# Substitutions in a nanobody against a bacterial nucleotidyltransferase domain protein

The target is a bacterial polymerase beta nucleotidyltransferase domain-containing protein.

Target sequence: MGGIVDLDKQLLEKIVNLILSHKKPEKVVLFGSRAEGSSKKTSDIDIAVFAKDWTSRDFNIVKNCLEEEIATPLKFDVVNFYGLTKESLKTNILKKGRVIYEA

Starting nanobody, numbered sequentially along the chain: EVQLVESGGGVVQPGRSLRLSCAASGFFLFLFAMHWVRQAPGKGLEWIGNIDRGGTTDYNPSLKSLVTISRDDSTNTLYLQMNSLRAEDTAIYYCARTSYWGTSIYDIAYWGKGTLVTVSS

In silico complex, binder last:
């Protein structure tokens, strides 16, 4: 079942473009149920941003931009990868995540 | 984690056609430029061509009439179609991914393990 995507191509492209319009990260990874093919229509869109030079303000701006500019009732969960403390979540992102941008 | 796995290689007779596949995991093909590169025995790397994020292909001029690169976004699979195969097409064939902004073989960060194509009567 390789290559199955729970999100459409246009949405993924818009997510990447909106993030880049704010500030260029090192990498952006889709994770959670939508990356694993187990999502429901109501599932959040979980995004990990790898960016050592981003502040909490940067992450808040990006989250707000995604929710305001994309015509979807879905919620976005935008996490700071380098700020994560839970090793199981870090491992999930690295092993099961799907890269949508990499510098 | 990012992985690229080529398949479809083997021994083929001259004049035949062959389609190679590259199964990608850990990323979405349509968000990156992808390349095909080959290495004949005792030779250096030879760029075959690429397909960019928008689906536009570009080819090595010496191979352009013989090859076609395509991809299937629904299966996250890259393809190389080769026609009118000759003995000099014997090589290990690699698929490869650049960074988001990368446009050349010097920007390649991820390589597959390769698949061997032997063109022999």
């Amino acid at each position: 079942m390789g290559g199955i995507v729970d999100l459409d191509k246009q949405l993924l492209e818009k997510i990447v473009n909106l993030i880049l319009s704010h500030k260029k990260p090192e990498k952006v990874v889709l994770f959670g149920s939508r990356a694993e093919g187990s999502s429901k229509k109501t599932s959040d869109i979980d995004i990990a941003v790898f960016a050592k030079d981003w502040t909490s303000r940067d992450f808040n701006i990006v989250k707000n931009c995604l929710e305001e500019e994309i015509a979807t009732p879905l919620k976005f969960d935008v996490v700071n990868f380098y700020g994560l403390t839970k090793e199981s979540l870090k491992t999930n992102i690295l092993k099961k995540g799907r890269v949508i941008y990499e510098a | 984690e990012v992985q690229l796995v080529e398949s479809g290689g083997g021994v083929v007779q001259p004049g035949r056609s062959l389609r190679l596949s590259c199964a990608a995991s850990g990323f979405f093909l349509f968000l990156f430029a992808m390349h095909w590169v080959r290495q004949a025995p005792g030779k250096g790397l030879e760029w075959i061509g690429n397909i960019d994020r928008g689906g536009t292909t570009d080819y090595n001029p010496s191979l352009k009439s013989l090859v076609t690169i395509s991809r299937d976004d629904s299966t996250n699979t890259l393809y190389l179609q080769m026609n009118s195969l000759r003995a000099e097409d014997t090589a290990i064939y690699y698929c490869a991914r650049t960074s988001y902004w990368g446009t050349s073989i010097y920007d390649i960060a991820y390589w597959g393990k390769g698949t061997l194509v032997t063109v022999s009567s």

All structures and outcomes here are computed predictions, not laboratory measurements.

## Trial 1: leucine 31 to tyrosine, serine 99 to methionine

In the binder's first recognition loop, CDR1, Leu31 rests against target Glu13 and Ile100. In its third, CDR3, Ser99 grazes target Glu102 and Ala103. The variant is predicted to bind much more weakly than the start, which remains the running best. No reliable pose emerges, so crowding by the larger side chains is only a possibility.

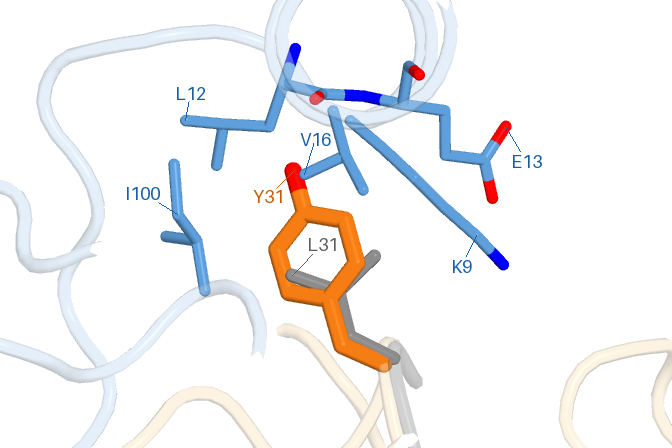
Leucine 31 (gray) to tyrosine (orange), overlaid on the earlier pose, with target Glu13 and Ile100 in blue. Each close-up shows one of several predicted models, with close polar atoms joined by dashes; the discussion ignores those that don't recur across predictions.

## Trial 2: glycine 26 to aspartate, tyrosine 110 to methionine

CDR1's Gly26 shares a backbone hydrogen bond with target Val99, while CDR3's Tyr110 touches and hydrogen-bonds to target Glu102. Predicted binding weakens, and neither substitution is kept. The variant's placement is uncertain, but methionine lacks tyrosine's hydroxyl and probably serves Glu102 less well.

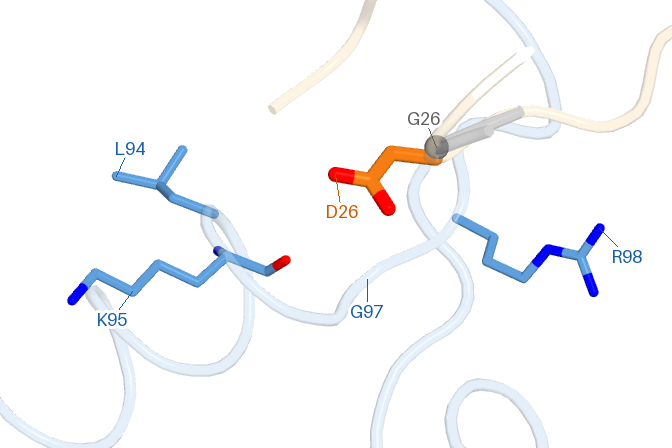
Glycine 26 to aspartate, near target Lys95, Gly97 and Arg98.

## Trial 3: tyrosine 100 to phenylalanine, tryptophan 101 to glycine

In CDR3, Tyr100 covers target Val16, Leu20 and Tyr101 and pairs its backbone with target Glu102. Neighboring Trp101 meets target Leu20 and Tyr101, hydrogen-bonding to the latter. This pair is predicted to bind more weakly and is dropped. Without a dependable pose, the loss of tryptophan's broad ring is a plausible but untested cause.

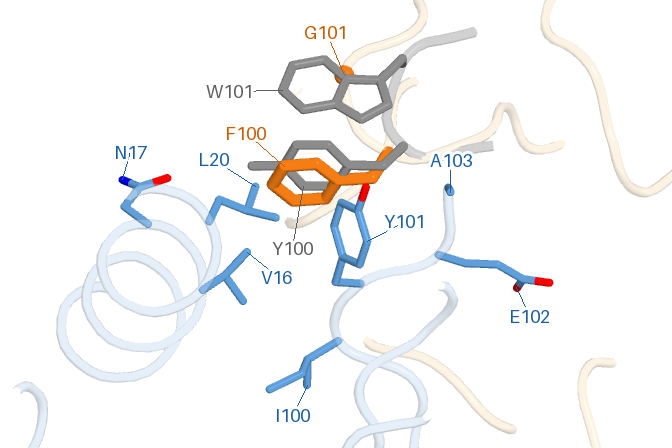
Tyrosine 100 to phenylalanine and tryptophan 101 to glycine, beside target Val16, Leu20 and Tyr101.

## Trial 4: tryptophan 101 to tyrosine, alanine 109 to leucine

Binder Trp101 engages target Leu20 and Tyr101, whereas Ala109, also in CDR3, has no lasting contact. Predicted to bind much more tightly, the variant becomes the running best.

The new tyrosine retains only the contact with target Leu20, and Leu109 now reaches target Glu102. Leucine may help by covering the nonpolar stem of that glutamate, although the two effects cannot be separated.

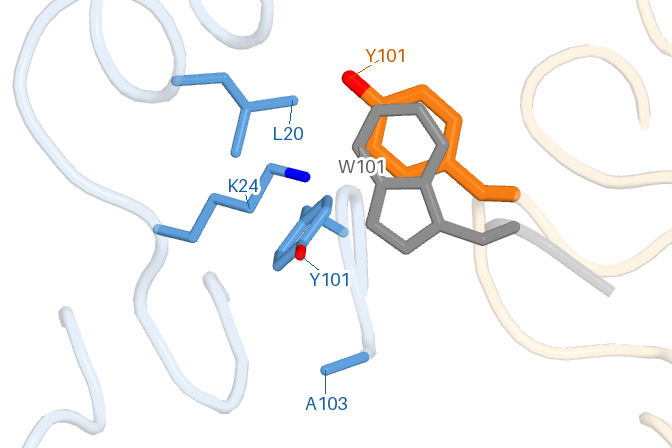
Tryptophan 101 to tyrosine, with target Leu20, Lys24 and Tyr101.

## Trial 5: phenylalanine 28 to isoleucine, leucine 109 to lysine

CDR1's Phe28 nestles among target Leu12, Leu30, Arg98 and Ile100, and binder Leu109 lies against target Glu102. The result is predicted to bind more weakly, so the running best stands.

Ile28 gains a backbone hydrogen bond with target Val99 but no longer reaches Leu30 or Arg98. Lys109 leaves target Glu102 and hydrogen-bonds to the Ala103 backbone instead of forming a salt bridge. Binder Glu1 also loses its bonds to target Lys95, and binder Phe27 its bond to Arg98. The losses apparently outweigh the gains.

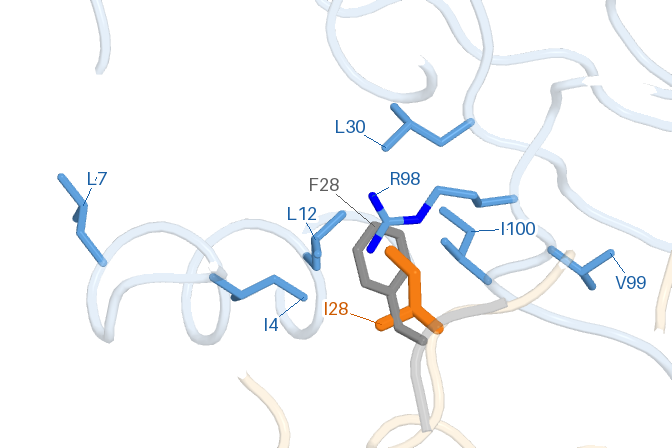
Phenylalanine 28 to isoleucine, among target Leu12, Leu30, Arg98 and Ile100.

## Trial 6: tyrosine 100 to phenylalanine, tyrosine 106 to glycine

Binder Tyr100 occupies the target's patch of Val16, Leu20 and Tyr101, while CDR3's Tyr106 has no steady partner. The variant is predicted to bind more tightly, and both substitutions carry forward. Phe100 keeps the same contacts, suggesting that the hydroxyl is dispensable, and Gly106 adds none. The contacts therefore leave the gain unexplained.

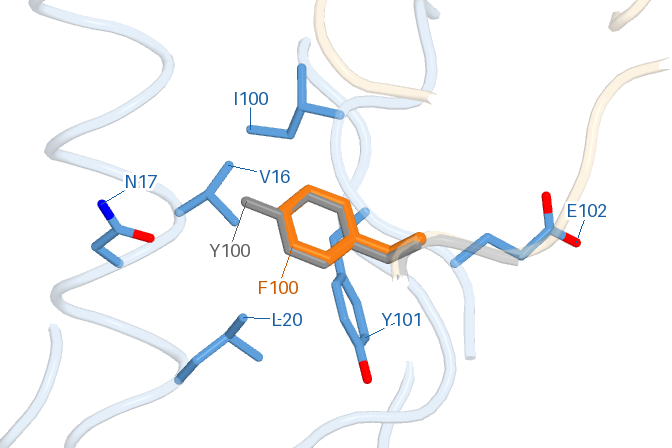
Tyrosine 100 to phenylalanine, against target Val16, Leu20 and Tyr101.

## Trial 7: phenylalanine 100 to tyrosine, tyrosine 101 to aspartate

Binder Phe100 sits on that same patch, and binder Tyr101 touches target Leu20. Predicted binding tightens, giving a new running best.

The restored Tyr100 preserves the ring's contacts and the backbone bond to target Glu102. Asp101 trades target Leu20 for a salt bridge with Lys24. This charge pairing beside the hydrophobic patch is the likeliest benefit, though it is not tested alone.

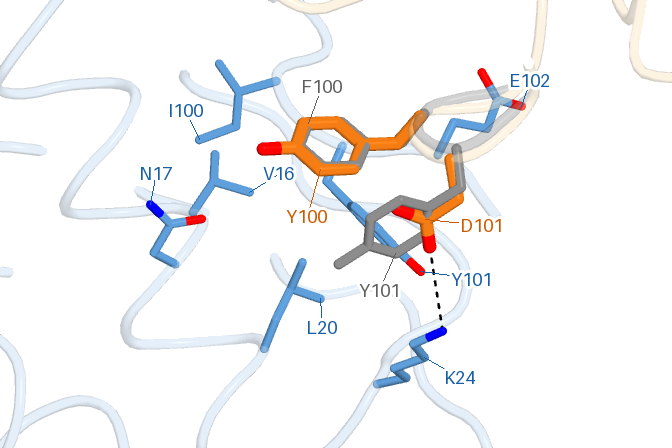
Phenylalanine 100 to tyrosine and tyrosine 101 to aspartate, with target Leu20, Lys24 and Tyr101.

## Trial 8: phenylalanine 28 to isoleucine, glycine 106 to glutamate

Binder Phe28 contacts target Leu12, Leu30, Arg98 and Ile100, while binder Gly106 has no consistent contact. The variant is predicted to bind about as tightly as the running best and is not adopted.

Ile28 loses target Leu30, this time keeps Arg98, and adds a backbone bond with Val99. That bond may help offset those lost between binder Glu1 and target Lys95 and between binder Phe27 and target Arg98. Glu106 finds no partner.

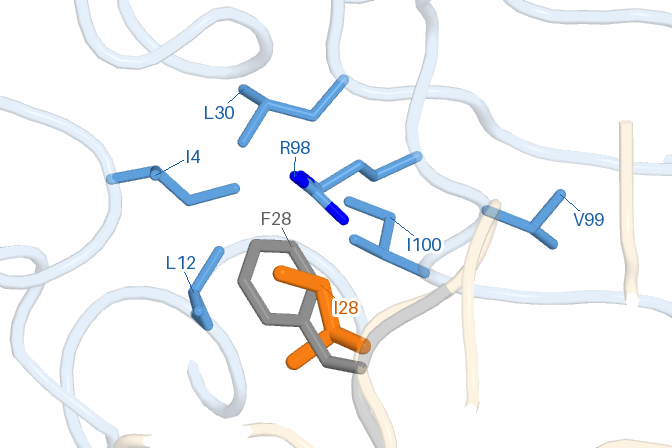
Phenylalanine 28 to isoleucine, near target Leu12, Arg98, Val99 and Ile100.

## Trial 9: tyrosine 100 to leucine, aspartate 101 to tryptophan

Binder Tyr100 covers the patch around target Leu20, and binder Asp101 pairs with target Lys24. The prediction is for much weaker binding, and both substitutions are discarded. No trustworthy pose is available, but tryptophan cannot form the salt bridge, and leucine probably covers less surface than a ring.

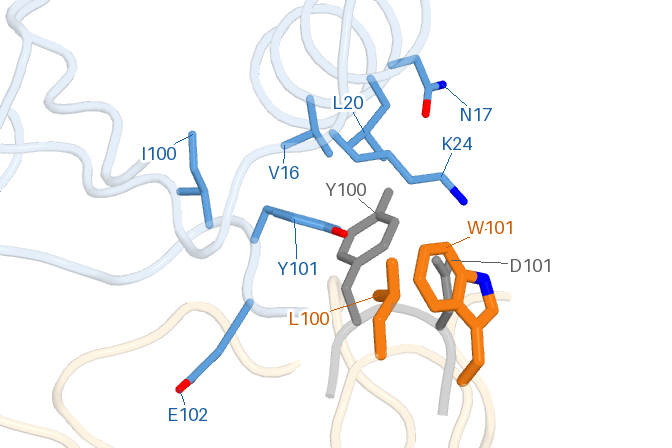
Tyrosine 100 to leucine and aspartate 101 to tryptophan, beside target Val16, Leu20 and Lys24.

## Trial 10: tyrosine 100 to valine, leucine 109 to alanine

Binder Tyr100 spans target Val16, Leu20 and Tyr101, while binder Leu109 leans on target Glu102. With both shortened, the nanobody is predicted to bind much more weakly, and the running best holds.

Val100 reaches only target Tyr101 and loses the backbone bond to Glu102, while Ala109 makes no stable contact. CDR3's grip seems to loosen more than new packing between framework Asp73 and target Lys9 can repay.

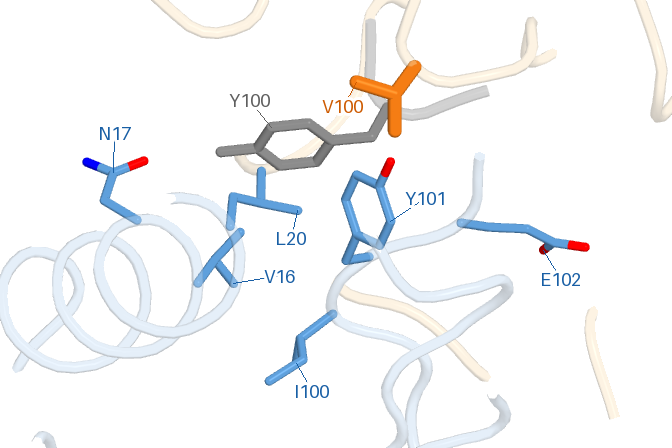
Tyrosine 100 to valine, with target Val16, Leu20, Tyr101 and Glu102.

## Trial 11: phenylalanine 27 to isoleucine, serine 99 to aspartate

CDR1's Phe27 rests on target Val99 and makes a backbone hydrogen bond to Arg98. Binder Ser99 touches target Ala103. The variant, predicted to bind much more weakly, is set aside. Its pose is unresolved, but aspartate may be repelled by target Glu102, and branched isoleucine may disturb CDR1's backbone.

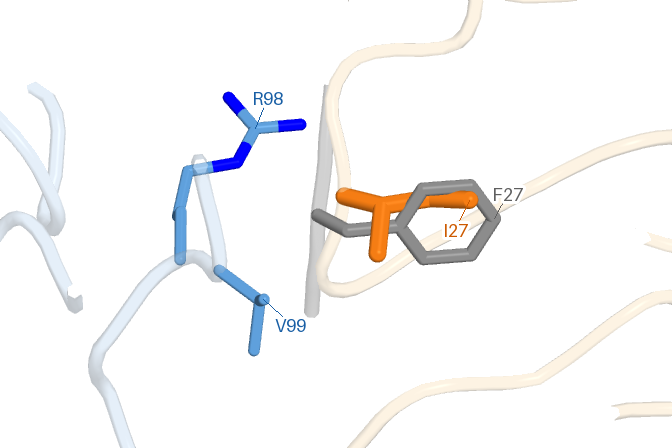
Phenylalanine 27 to isoleucine, next to target Arg98 and Val99.

## Trial 12: leucine 31 to alanine, tyrosine 100 to phenylalanine

Binder Leu31 presses against target Ile100, and binder Tyr100 against target Val16, Leu20 and Tyr101. Predicted binding weakens sharply, so neither substitution survives.

Phe100 retains its contacts, but Ala31 only brushes target Ile100. Binder Phe30 and Ser99 also part from target Glu13 and Ala103, respectively. Since Phe100 was tolerated in trial 6, the missing leucine bulk is the likelier cause.

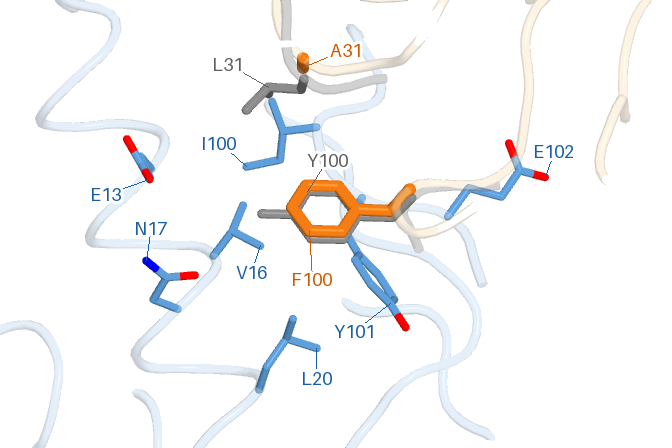
Tyrosine 100 to phenylalanine and leucine 31 to alanine, with target Glu13, Leu20 and Ile100.

## Trial 13: serine 99 to tyrosine, tyrosine 100 to proline

Binder Ser99 meets target Ala103, while binder Tyr100 combines ring packing with a backbone bond to target Glu102. This variant is predicted to bind much more weakly and is rejected.

Tyr99 still touches target Ala103, but Pro100 keeps only target Tyr101. Proline lacks both an aromatic ring and an amide hydrogen, which probably explains its lost packing and backbone bond. The binder's Asp101 salt bridge also disappears, along with backbone bonds from its Glu1 and Phe27.

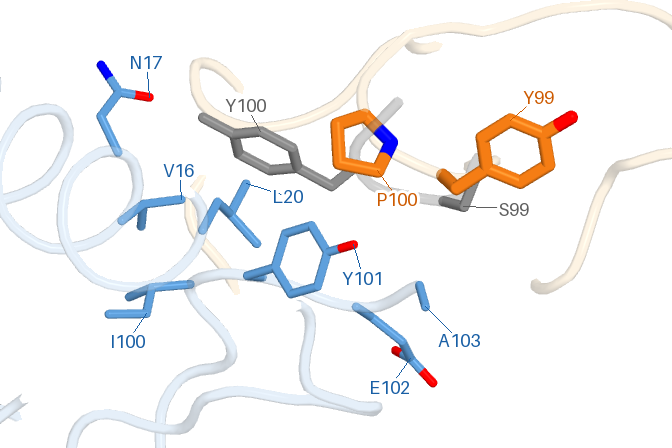
Tyrosine 100 to proline and serine 99 to tyrosine, near target Tyr101, Glu102 and Ala103.

## Trial 14: phenylalanine 27 to aspartate, phenylalanine 32 to methionine

Both CDR1 rings lie along a target strand, Phe27 on Val99 and Phe32 across Val99, Ile100 and Tyr101. Replacing them gives much weaker predicted binding, leaving the running best unchanged. The complex cannot be modelled with confidence, though a charged group and a flexible chain plausibly suit this nonpolar surface less well.

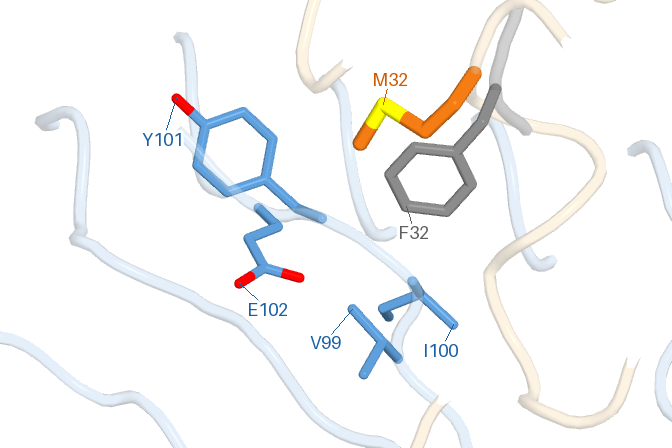
Phenylalanine 32 to methionine, overlaid on the earlier pose, with target Val99, Ile100 and Tyr101.

## Trial 15: phenylalanine 28 to isoleucine, phenylalanine 30 to glutamate

Binder Phe28 sits among target Leu12, Leu30, Arg98 and Ile100, and CDR1's Phe30 lies along the target helix at Lys9, Leu12 and Glu13. The pair is predicted to bind much more weakly and is not retained.

Neither new residue reaches target Leu12, Glu30 touches only Lys9, and framework Asp73 loses its salt bridge with that lysine. Because Ile28 was tolerated in trial 8, suspicion falls on Glu30, which removes a ring and brings negative charge near target Glu13.

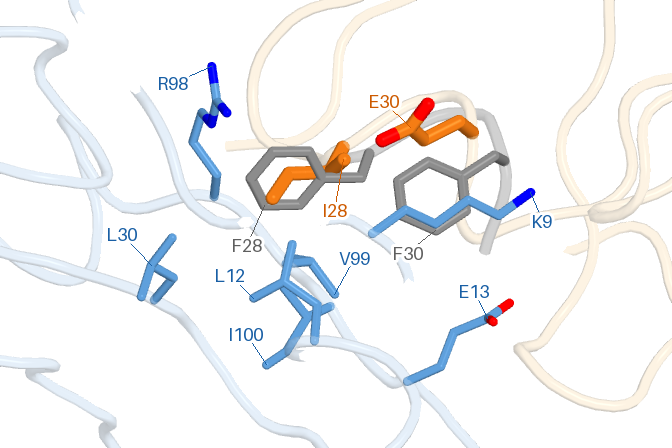
Phenylalanine 28 to isoleucine and phenylalanine 30 to glutamate, with target Lys9, Leu12 and Glu13.

## Trial 16: glycine 26 to asparagine, aspartate 101 to threonine

Binder Gly26 bonds to the backbone of target Val99, and binder Asp101 pairs with target Lys24. The variant is predicted to bind more weakly, so the running best remains.

Asn26 keeps its backbone bond and adds hydrogen bonds to the backbones of target Lys95 and Gly97, although binder Glu1 loses its own to Lys95. Thr101 has no steady contact, and the missing salt bridge probably outweighs the additions.

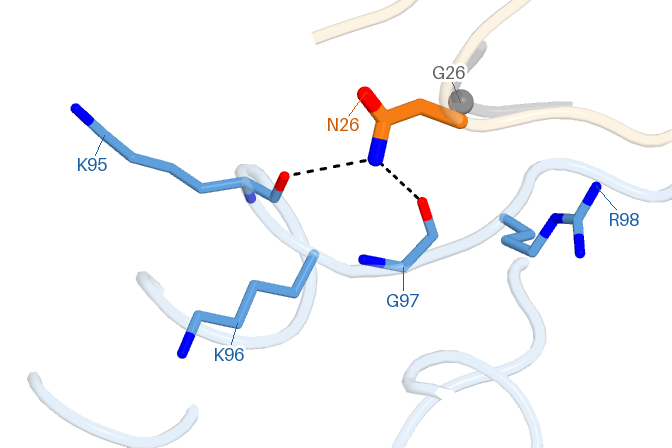
Glycine 26 to asparagine, beside target Lys95 and Gly97.

## Tryptophan 101 to aspartate, tyrosine 106 to glycine, alanine 109 to leucine

The best design overall comes from trial 7 and differs from the start by these three CDR3 substitutions. It is predicted to bind much more tightly than the start, with a confidently modelled interface.

Final sequence: EVQLVESGGGVVQPGRSLRLSCAASGFFLFLFAMHWVRQAPGKGLEWIGNIDRGGTTDYNPSLKSLVTISRDDSTNTLYLQMNSLRAEDTAIYYCARTSYDGTSIGDILYWGKGTLVTVSS

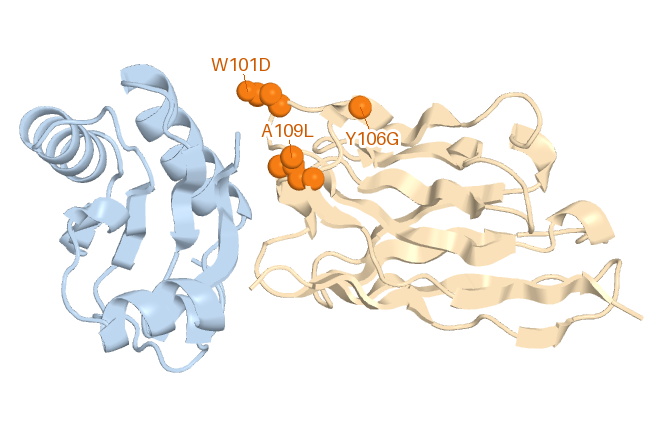
The final complex, with the target pale blue, the binder pale orange, and binder Asp101, Gly106 and Leu109 as orange spheres.

## What this target wants from a binder

The predictions favor a hydrophobic CDR1, with phenylalanines at 27, 28, 30 and 32 and leucine at 31 covering the target's helix around Leu12 and strand around Ile100. Isoleucine can be tolerated at 28. Backbone hydrogen bonds from binder Glu1, Gly26 and Phe27, and a salt bridge from binder Asp73 to target Lys9, border this surface.

In CDR3, they favor tyrosine or phenylalanine at 100 for target Val16, Leu20 and Tyr101, and aspartate at 101 for target Lys24. Binder Arg97, Leu109 and Tyr110 surround target Glu102 with a salt bridge, packing and a hydrogen bond, while position 106 appears to need no contact.

Because the substitutions come in pairs, individual preferences remain inferences. With that caution, the predictions argue against acidic residues in CDR1, a much smaller or bulkier residue at 31, large or acidic replacements for Ser99, and a nonaromatic residue at 100.